# Antibody edits at a snail receptor domain

A surface that mixes acidic loops with exposed hydrocarbon poses a chemical problem: a binder must cover the nonpolar groups while compensating any charges it removes from water. The site examined here, formed by helices and loops, belongs to a G-protein coupled receptor family 2 profile 1 domain-containing protein from *Biomphalaria glabrata*. No binding measurements were used, and every structure and effect was predicted.

Target sequence: ELIQILVAAAMTQVERIVHSMTVEQREKREQAILACTKAVYDIDPNEIFCNMTIDISCWPPTRANSTVAIQCFEHDGTNPKHKARRHCSENGIWSRIDFTDCFIEDPVVDPVM

Starting antibody Fv: VH: DVKLVESGGGLVKLGGSLKLSCAASGFTFSNSVMSWVRQTPEKRLELVAVIKPDGNNKYYPDTVKGRFTISRDNAQNTLYLQMSSLKSEDTALYYCARIDYRMAGAMDYWGQGTTLTVSS VL: DVVMTQTPLSLPVSLGDQASISCRSSQSVDLLDQVTYLHWYLQKPGQSPKLLIYKASNRASGVPDRFSGSGSGTDFTLKISRVEAEDLGVYFCSQSLFRPSTFGGGTKLEIK

Modelled complex:
Amino acid sequence: ELIQILVAAAMTQVERIVHSMTVEQREKREQAILACTKAVYDIDPNEIFCNMTIDISCWPPTRANSTVAIQCFEHDGTNPKHKARRHCSENGIWSRIDFTDCFIEDPVVDPVM
Amino acid sequence: DVKLVESGGGLVKLGGSLKLSCAASGFTFSNSVMSWVRQTPEKRLELVAVIKPDGNNKYYPDTVKGRFTISRDNAQNTLYLQMSSLKSEDTALYYCARIDYRMAGAMDYWGQGTTLTVSS
Amino acid sequence: DVVMTQTPLSLPVSLGDQASISCRSSQSVDLLDQVTYLHWYLQKPGQSPKLLIYKASNRASGVPDRFSGSGSGTDFTLKISRVEAEDLGVYFCSQSLFRPSTFGGGTKLEIK
């Protein structure tokens, strides 16, 4: 109890967001991280690439000069049917994350007829 | 012009029930995330409930969970808040507000509010 | 819940003065240091709150450019370069990153 309170006070933002997830959401995240981690085996170490990184989501190792898209993380206000994007530069440096599509609500079609 | 008009407030005894309404116009209500926010007599603002366009994805803080139900009628452009088991702490001015997640969850339009008073 | 702390609670000014209002959150509201979930509202006397600034620094539609917001992480500031009579009221900051969204206690901008 006290240890959990002290750890919570020191937690990073990512840890706080993950802690707020349901059990089902955390299980989905763990499965996505596992799949992302396995992508390391597909990388030629002699290529220029951006390293796998894990925040709320897992960004797989990605070749230079390419853009990867992953499912938006599940949180209040995000849409997991859409994708976040990140570009790997020609020098193997990750761009900032593009979350633009994660905040778009899908229209509801009224089935009146 | 976006317009939100709340109604249904009044005086209710402890443990009672009341249903609030919010009439929306000037925007596509069926595409919008809607919320209820209350302002206590001490002037503090508190989120009460959120509902997504499909009417099924809802959120309540623990203070009202199990006692309040947010709902919407997209054909009538109307948002509702069904309140039950009312406590003195529920006395407040209740606003409906639109949430825009492209603005990172800002509440870009608010109604004028309707007052609930819970008396012993 | 994320606690939003505003200072000062009351800010007396003369018309034409610059005004500055502080908001501090109990934890960072910058998602991955990229998107800031911090907003400012103005509640004029007898009115409902209205959105003034979203995402720390973006003015809502129709908000004059004398209002500016800044800050990141846990520390945020709203500035009014030349206070006008229509600017009087209570200013609230709010975060929307962590459930539930929470509001500061308010800063009342009033004439000396």

Binder residues are marked HC (heavy chain) or LC (light chain), and unmarked residues are the target's. Numbering is sequential along each chain rather than following an antibody scheme. Each variant was built on, and compared with, the best design so far, called the reference.

## The CDR1 loops and HC CDR3

Binding after HC D100I and LC D33E was predicted to improve. HC D100 had no steady partner, whereas isoleucine grazed E105, and LC E33 formed a backbone hydrogen bond to R96. The pose shifted, bringing HC V50 and HC K52 against D76. Removing a carboxylate near acidic residues may have helped, although neither edit was isolated. This variant became the reference.

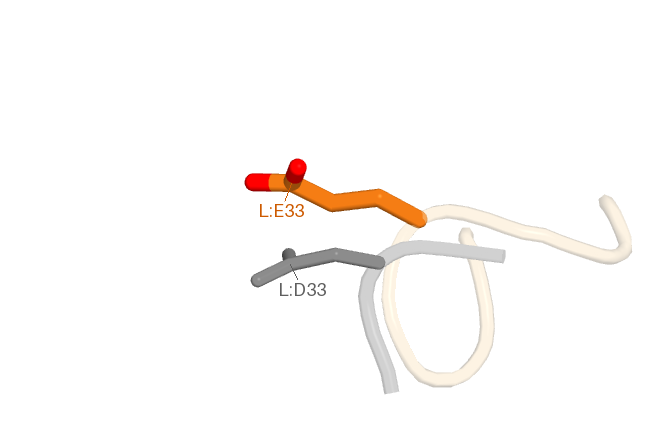
LC D33E, with no target residue close enough to draw; close-ups show old side chains in gray, new ones in orange and target residues in blue. Only one of the repeated predictions is pictured each time, with dashes for its possible hydrogen bonds; the discussion ignores those that don't recur across predictions.

The HC V33Y and LC L32M variant was predicted to lose affinity. Tyrosine only brushed E74 through D76, while methionine traded leucine's F99 contact for D55 and I97. HC V50 and HC K52 lost their hold on D76, possibly displaced by the larger ring. The pair was discarded.

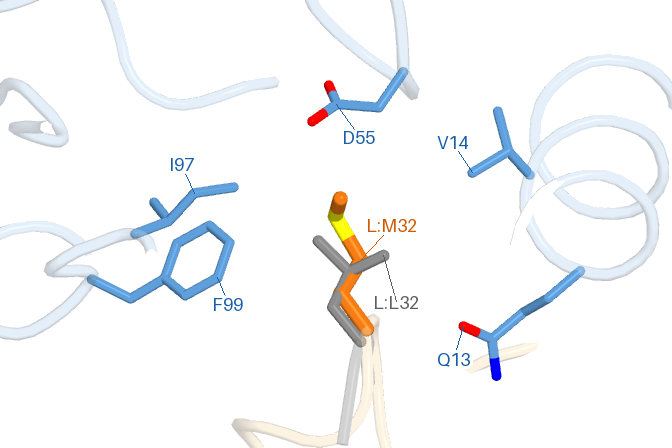
LC L32M with target Q13, V14, D55, I97 and F99.

With HC V33G and LC E33D, predicted engagement remained about steady, and the reference was kept. Glycine gave up a marginal D76 contact. Aspartate preserved the R96 hydrogen bond, as expected for a bond made through the backbone. HC CDR3 gained F103 contacts but lost backbone bonds to E105.

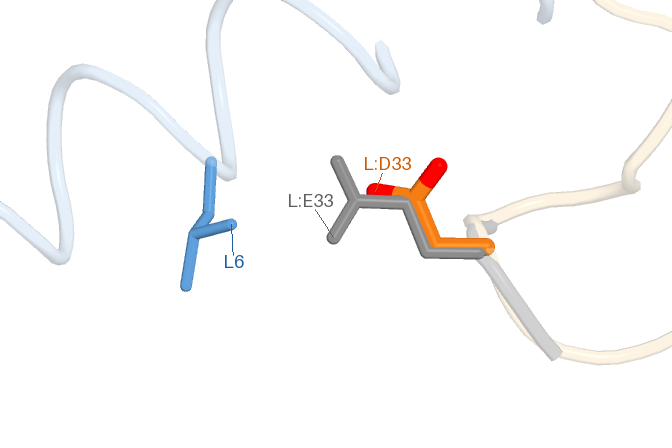
LC E33D with target L6.

## The E74 to N79 loop and its surroundings

When HC N57H and HC Y101S were introduced, predicted binding declined. Histidine hydrogen-bonded to E24 instead of E74. The tyrosine had spanned G77, T78, N79, F103 and E105, whereas serine lay against only G77 and T78, retaining the backbone bond to E105. The ring's broad coverage was probably missed, and neither edit was kept.

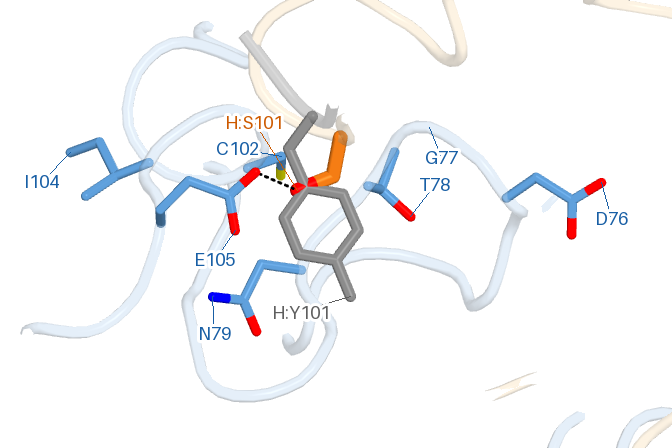
HC Y101S with target D76 through N79, C102, I104 and E105.

For HC Y59H with LC Q27P, the predicted direction of binding was upward. Histidine extended light contact with S20 and D76 to T22 and Q25. Proline still rested against R16 but gave up glutamine's hydrogen bond. A new salt bridge from LC R99 to E74 may have contributed, as might a stiffer LC CDR1. Both edits were carried forward.

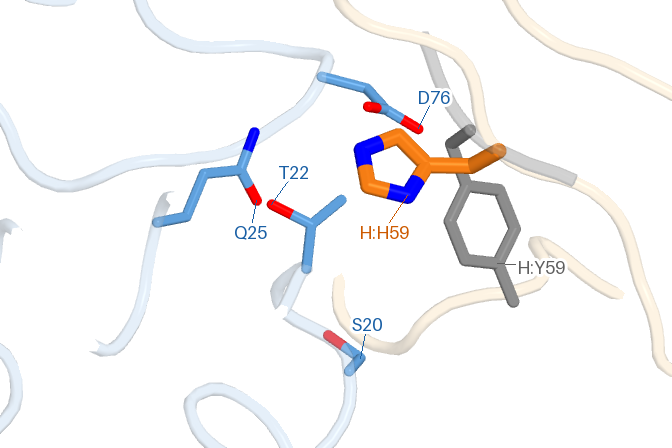
HC Y59H with target S20, T22, Q25 and D76.

Binding after HC N31M and HC Y101W was predicted to fall sharply. Methionine settled against P107, which asparagine had only skimmed. Tryptophan reached P80 but left G77 and F103, and HC CDR2 lost hydrogen bonds to T78 and Q25. The larger ring may have fitted the tyrosine's space poorly. The reference stood.

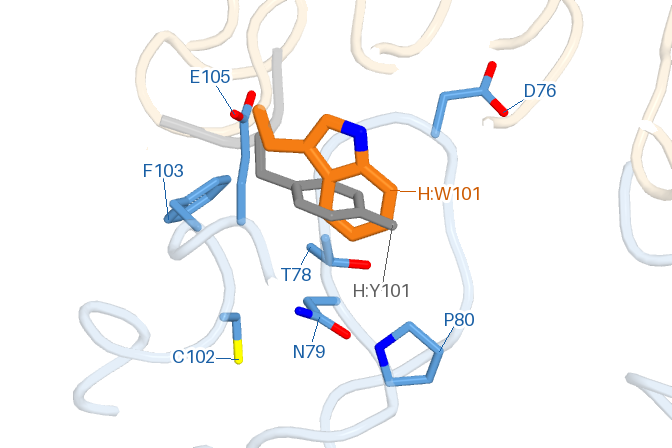
HC Y101W with target D76, T78, N79, P80, C102, F103 and E105.

The HC K52M and HC I99R variant was predicted to gain affinity and became the reference. Methionine lay against D76, replacing lysine's hydrogen bonds to the H75 and T78 backbone. Arginine turned isoleucine's faint contact with D76 into a salt bridge. Together, the edits moved a positive charge to where it could pair with this covered carboxylate, a plausible source of the gain.

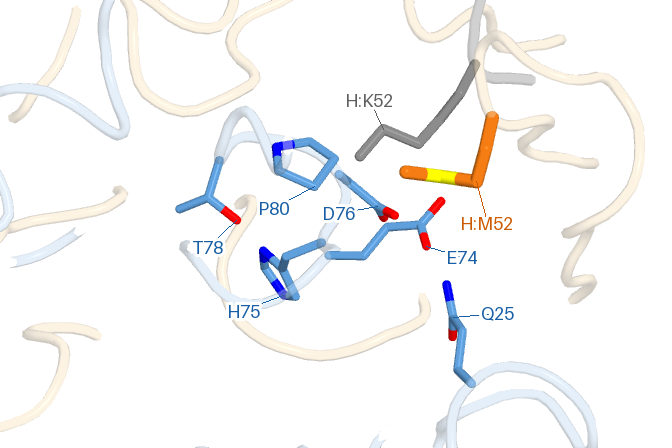
HC K52M with target Q25, E74, H75, D76, T78 and P80.

With HC Y101R and LC R99M, predicted engagement faded markedly. The new arginine hydrogen-bonded to the T78 backbone but lacked tyrosine's F103 contact. Methionine still touched D76, yet could not reproduce the salt bridge or the hydrogen bonds to Q25 and the S20 backbone. Either loss could have been costly, and both edits were dropped.

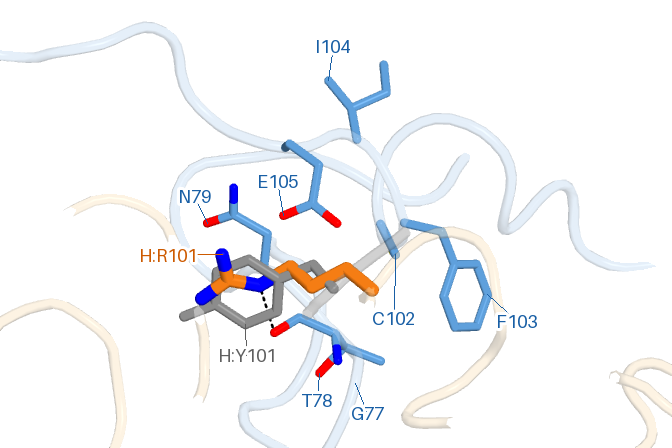
HC Y101R with target G77, T78, N79 and C102 through E105.

## The region around Q25 and D76

When HC N57I and LC D30S were introduced, predicted binding held steady. Isoleucine stayed against Q25 but lost the hydrogen bond to T22, suggesting that this bond was dispensable. Serine kept the backbone bond to Q13, which required no particular side chain. The reference was unchanged.

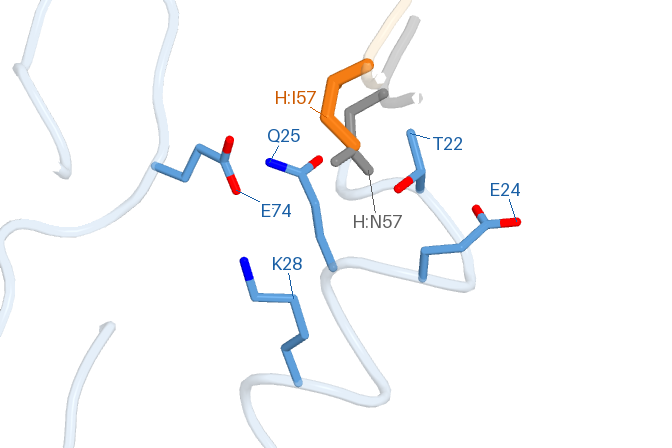
HC N57I with target T22, E24, Q25, K28 and E74.

For HC G105H alone, predicted binding went steeply downward. Glycine had just reached D76 and G77, while histidine pressed against both and hydrogen-bonded to the G77 backbone. However, HC N57 lost T22 and Q25, and HC H59 drew away from D76. The added bulk probably disturbed the fit of neighboring loops, and glycine was retained.

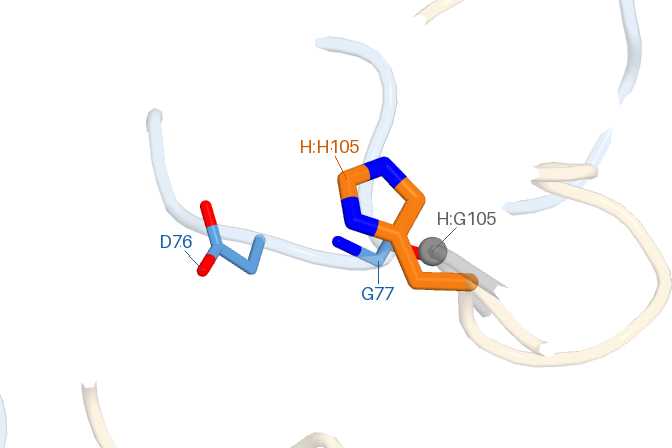
HC G105H with target D76 and G77.

Binding after HC N57Y and LC R99Q was predicted to weaken. Tyrosine covered T22 and Q25 without asparagine's hydrogen bond. Glutamine kept the bond to the S20 backbone but lost the Q25 bond and, being neutral, the D76 salt bridge. The pair was set aside.

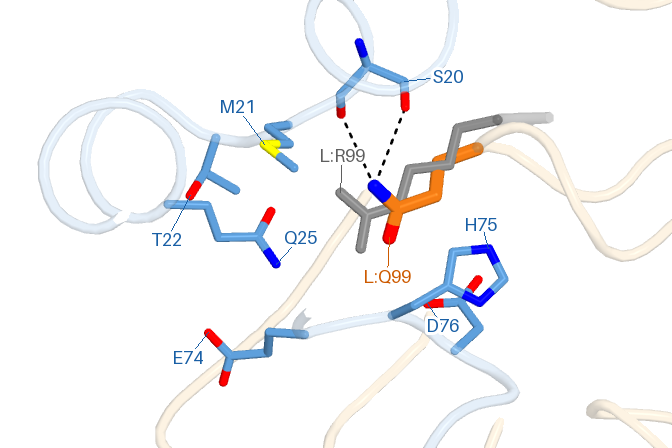
LC R99Q with target S20 through T22, Q25 and E74 through D76.

The HC N31S and LC R99Q variant was predicted to lose affinity and was not adopted. Serine merely shed faint contacts with K81 and P107. This time glutamine kept hydrogen bonds to both S20 and Q25, leaving the missing D76 salt bridge as the likeliest explanation.

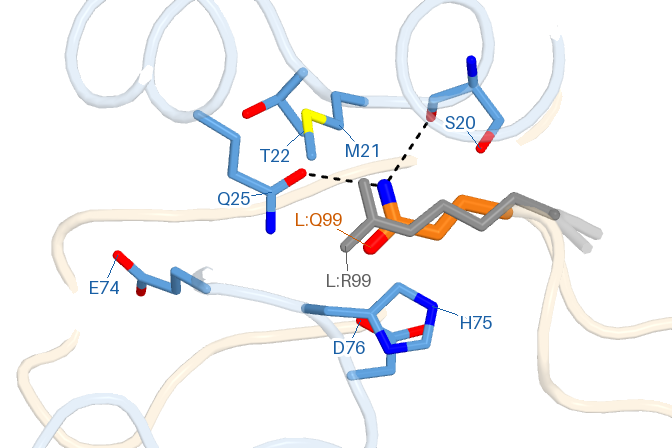
LC R99Q, in the variant with HC N31S, beside target S20 through T22, Q25 and E74 through D76.

## LC CDR1 and the R96 to F103 face

With LC E33Y and LC Q34W, predicted engagement dropped substantially. Tyrosine exchanged the R96 backbone bond for contact with L6. Tryptophan lay against R96, D98 and F99 but lost glutamine's hydrogen bond to the I97 backbone, and LC V35 left F99. The rings apparently disrupted a close polar fit, and neither was kept.

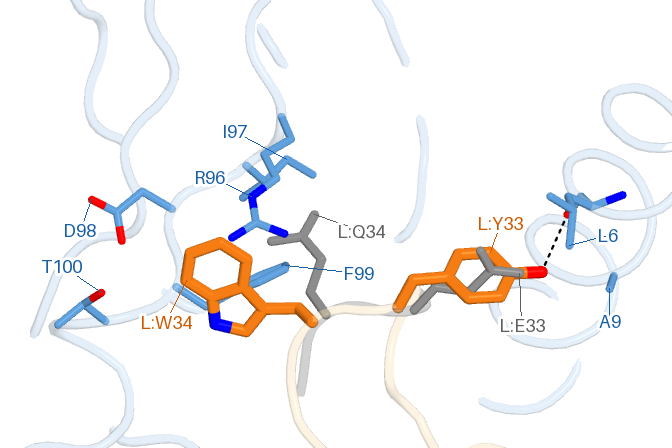
LC Q34W and LC E33Y with target L6, A9 and R96 through T100.

When LC Y37L was introduced, predicted binding improved. Tyrosine had rested against F103, whereas leucine had no steady target contact. Elsewhere, LC L32 gained D55 and LC R99 gained H75. The smaller side chain may have let its neighbors settle, although its own contacts did not explain the gain. This variant became the reference.

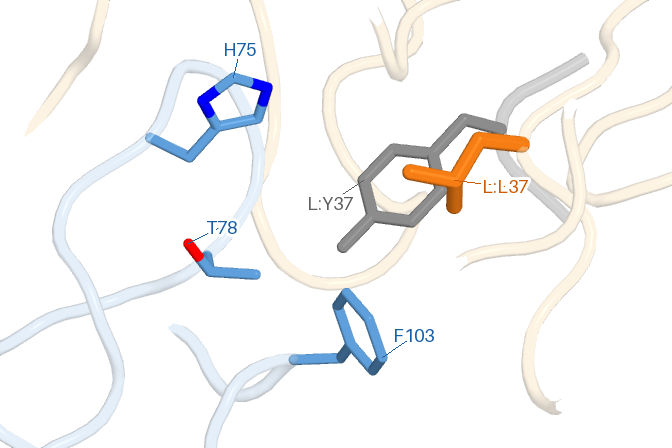
LC Y37L with target H75, T78 and F103.

## HC CDR2

For HC M52R, predicted binding showed no clear movement. Methionine had lain against E74 and D76, while arginine formed a salt bridge with E74 and hydrogen bonds to the H75 and T78 backbone. The salt bridge from HC R99 to D76 disappeared, and HC D54 came close to the like-charged E74. These changes seemed to cancel, and methionine stayed.

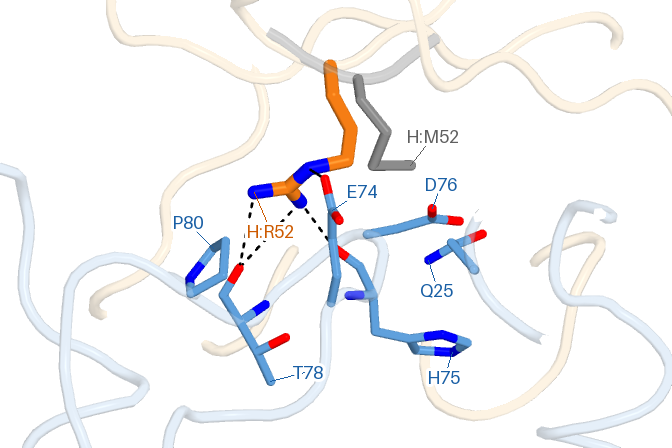
HC M52R with target Q25, E74, H75, D76, T78 and P80.

Binding after HC H59Y was predicted to be essentially unchanged. Tyrosine rested against S20, replacing histidine's slight contact with D76. This reversal suggested that LC Q27P had mattered more in their earlier pairing, although the surroundings had since changed. Histidine was retained.

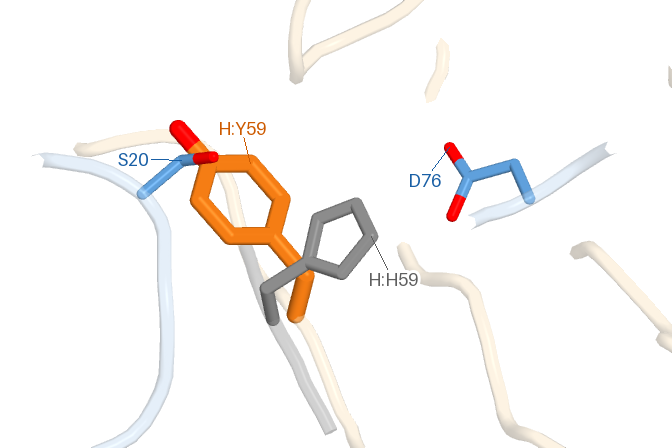
HC H59Y with target S20 and D76.

## Requirements of the site

The best design carried HC K52M, Y59H, I99R and D100I, with LC Q27P, D33E and Y37L. It was predicted to bind far better than the starting antibody, with a confidently modelled interface.

Final sequence: VH: DVKLVESGGGLVKLGGSLKLSCAASGFTFSNSVMSWVRQTPEKRLELVAVIMPDGNNKHYPDTVKGRFTISRDNAQNTLYLQMSSLKSEDTALYYCARRIYRMAGAMDYWGQGTTLTVSS VL: DVVMTQTPLSLPVSLGDQASISCRSSPSVDLLEQVTLLHWYLQKPGQSPKLLIYKASNRASGVPDRFSGSGSGTDFTLKISRVEAEDLGVYFCSQSLFRPSTFGGGTKLEIK

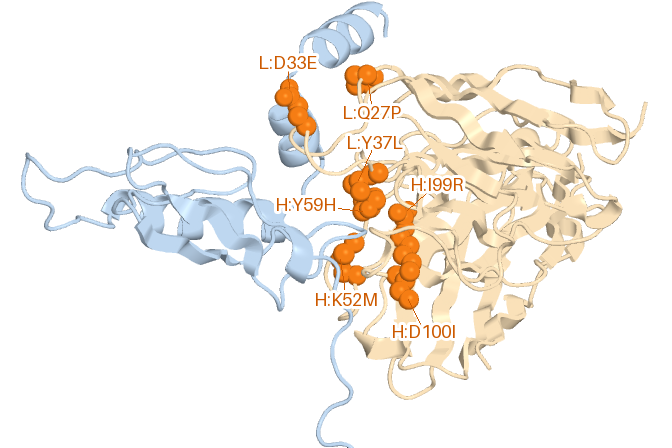
The final complex, with the target in pale blue, the binder in pale orange and side chains that differ from the start as orange spheres.

The predictions favored arginines at HC 99 and LC 99 to pair with D76, and tyrosine at HC 101 to span G77 through N79, F103 and E105. On the LC side, they favored glutamine at LC 34 for the I97 backbone. Hydrophobic side chains completed the modelled interface, with LC L31, L32 and V35 around F99, and LC L97 and F98 against Q13 and I17. Most of these preferences were inferred from paired edits or retained contacts.

Single edits showed that the predictions favored glycine over histidine at HC 105 and leucine over tyrosine at LC 37, while HC 52 and HC 59 tolerated alternatives. The changes to avoid were neutral replacements for LC R99, bulk at HC 105, aromatic rings at LC 33 and LC 34 together, and serine, tryptophan or arginine at HC 101. Added contacts did not reliably improve predicted binding when they came at the expense of existing ones.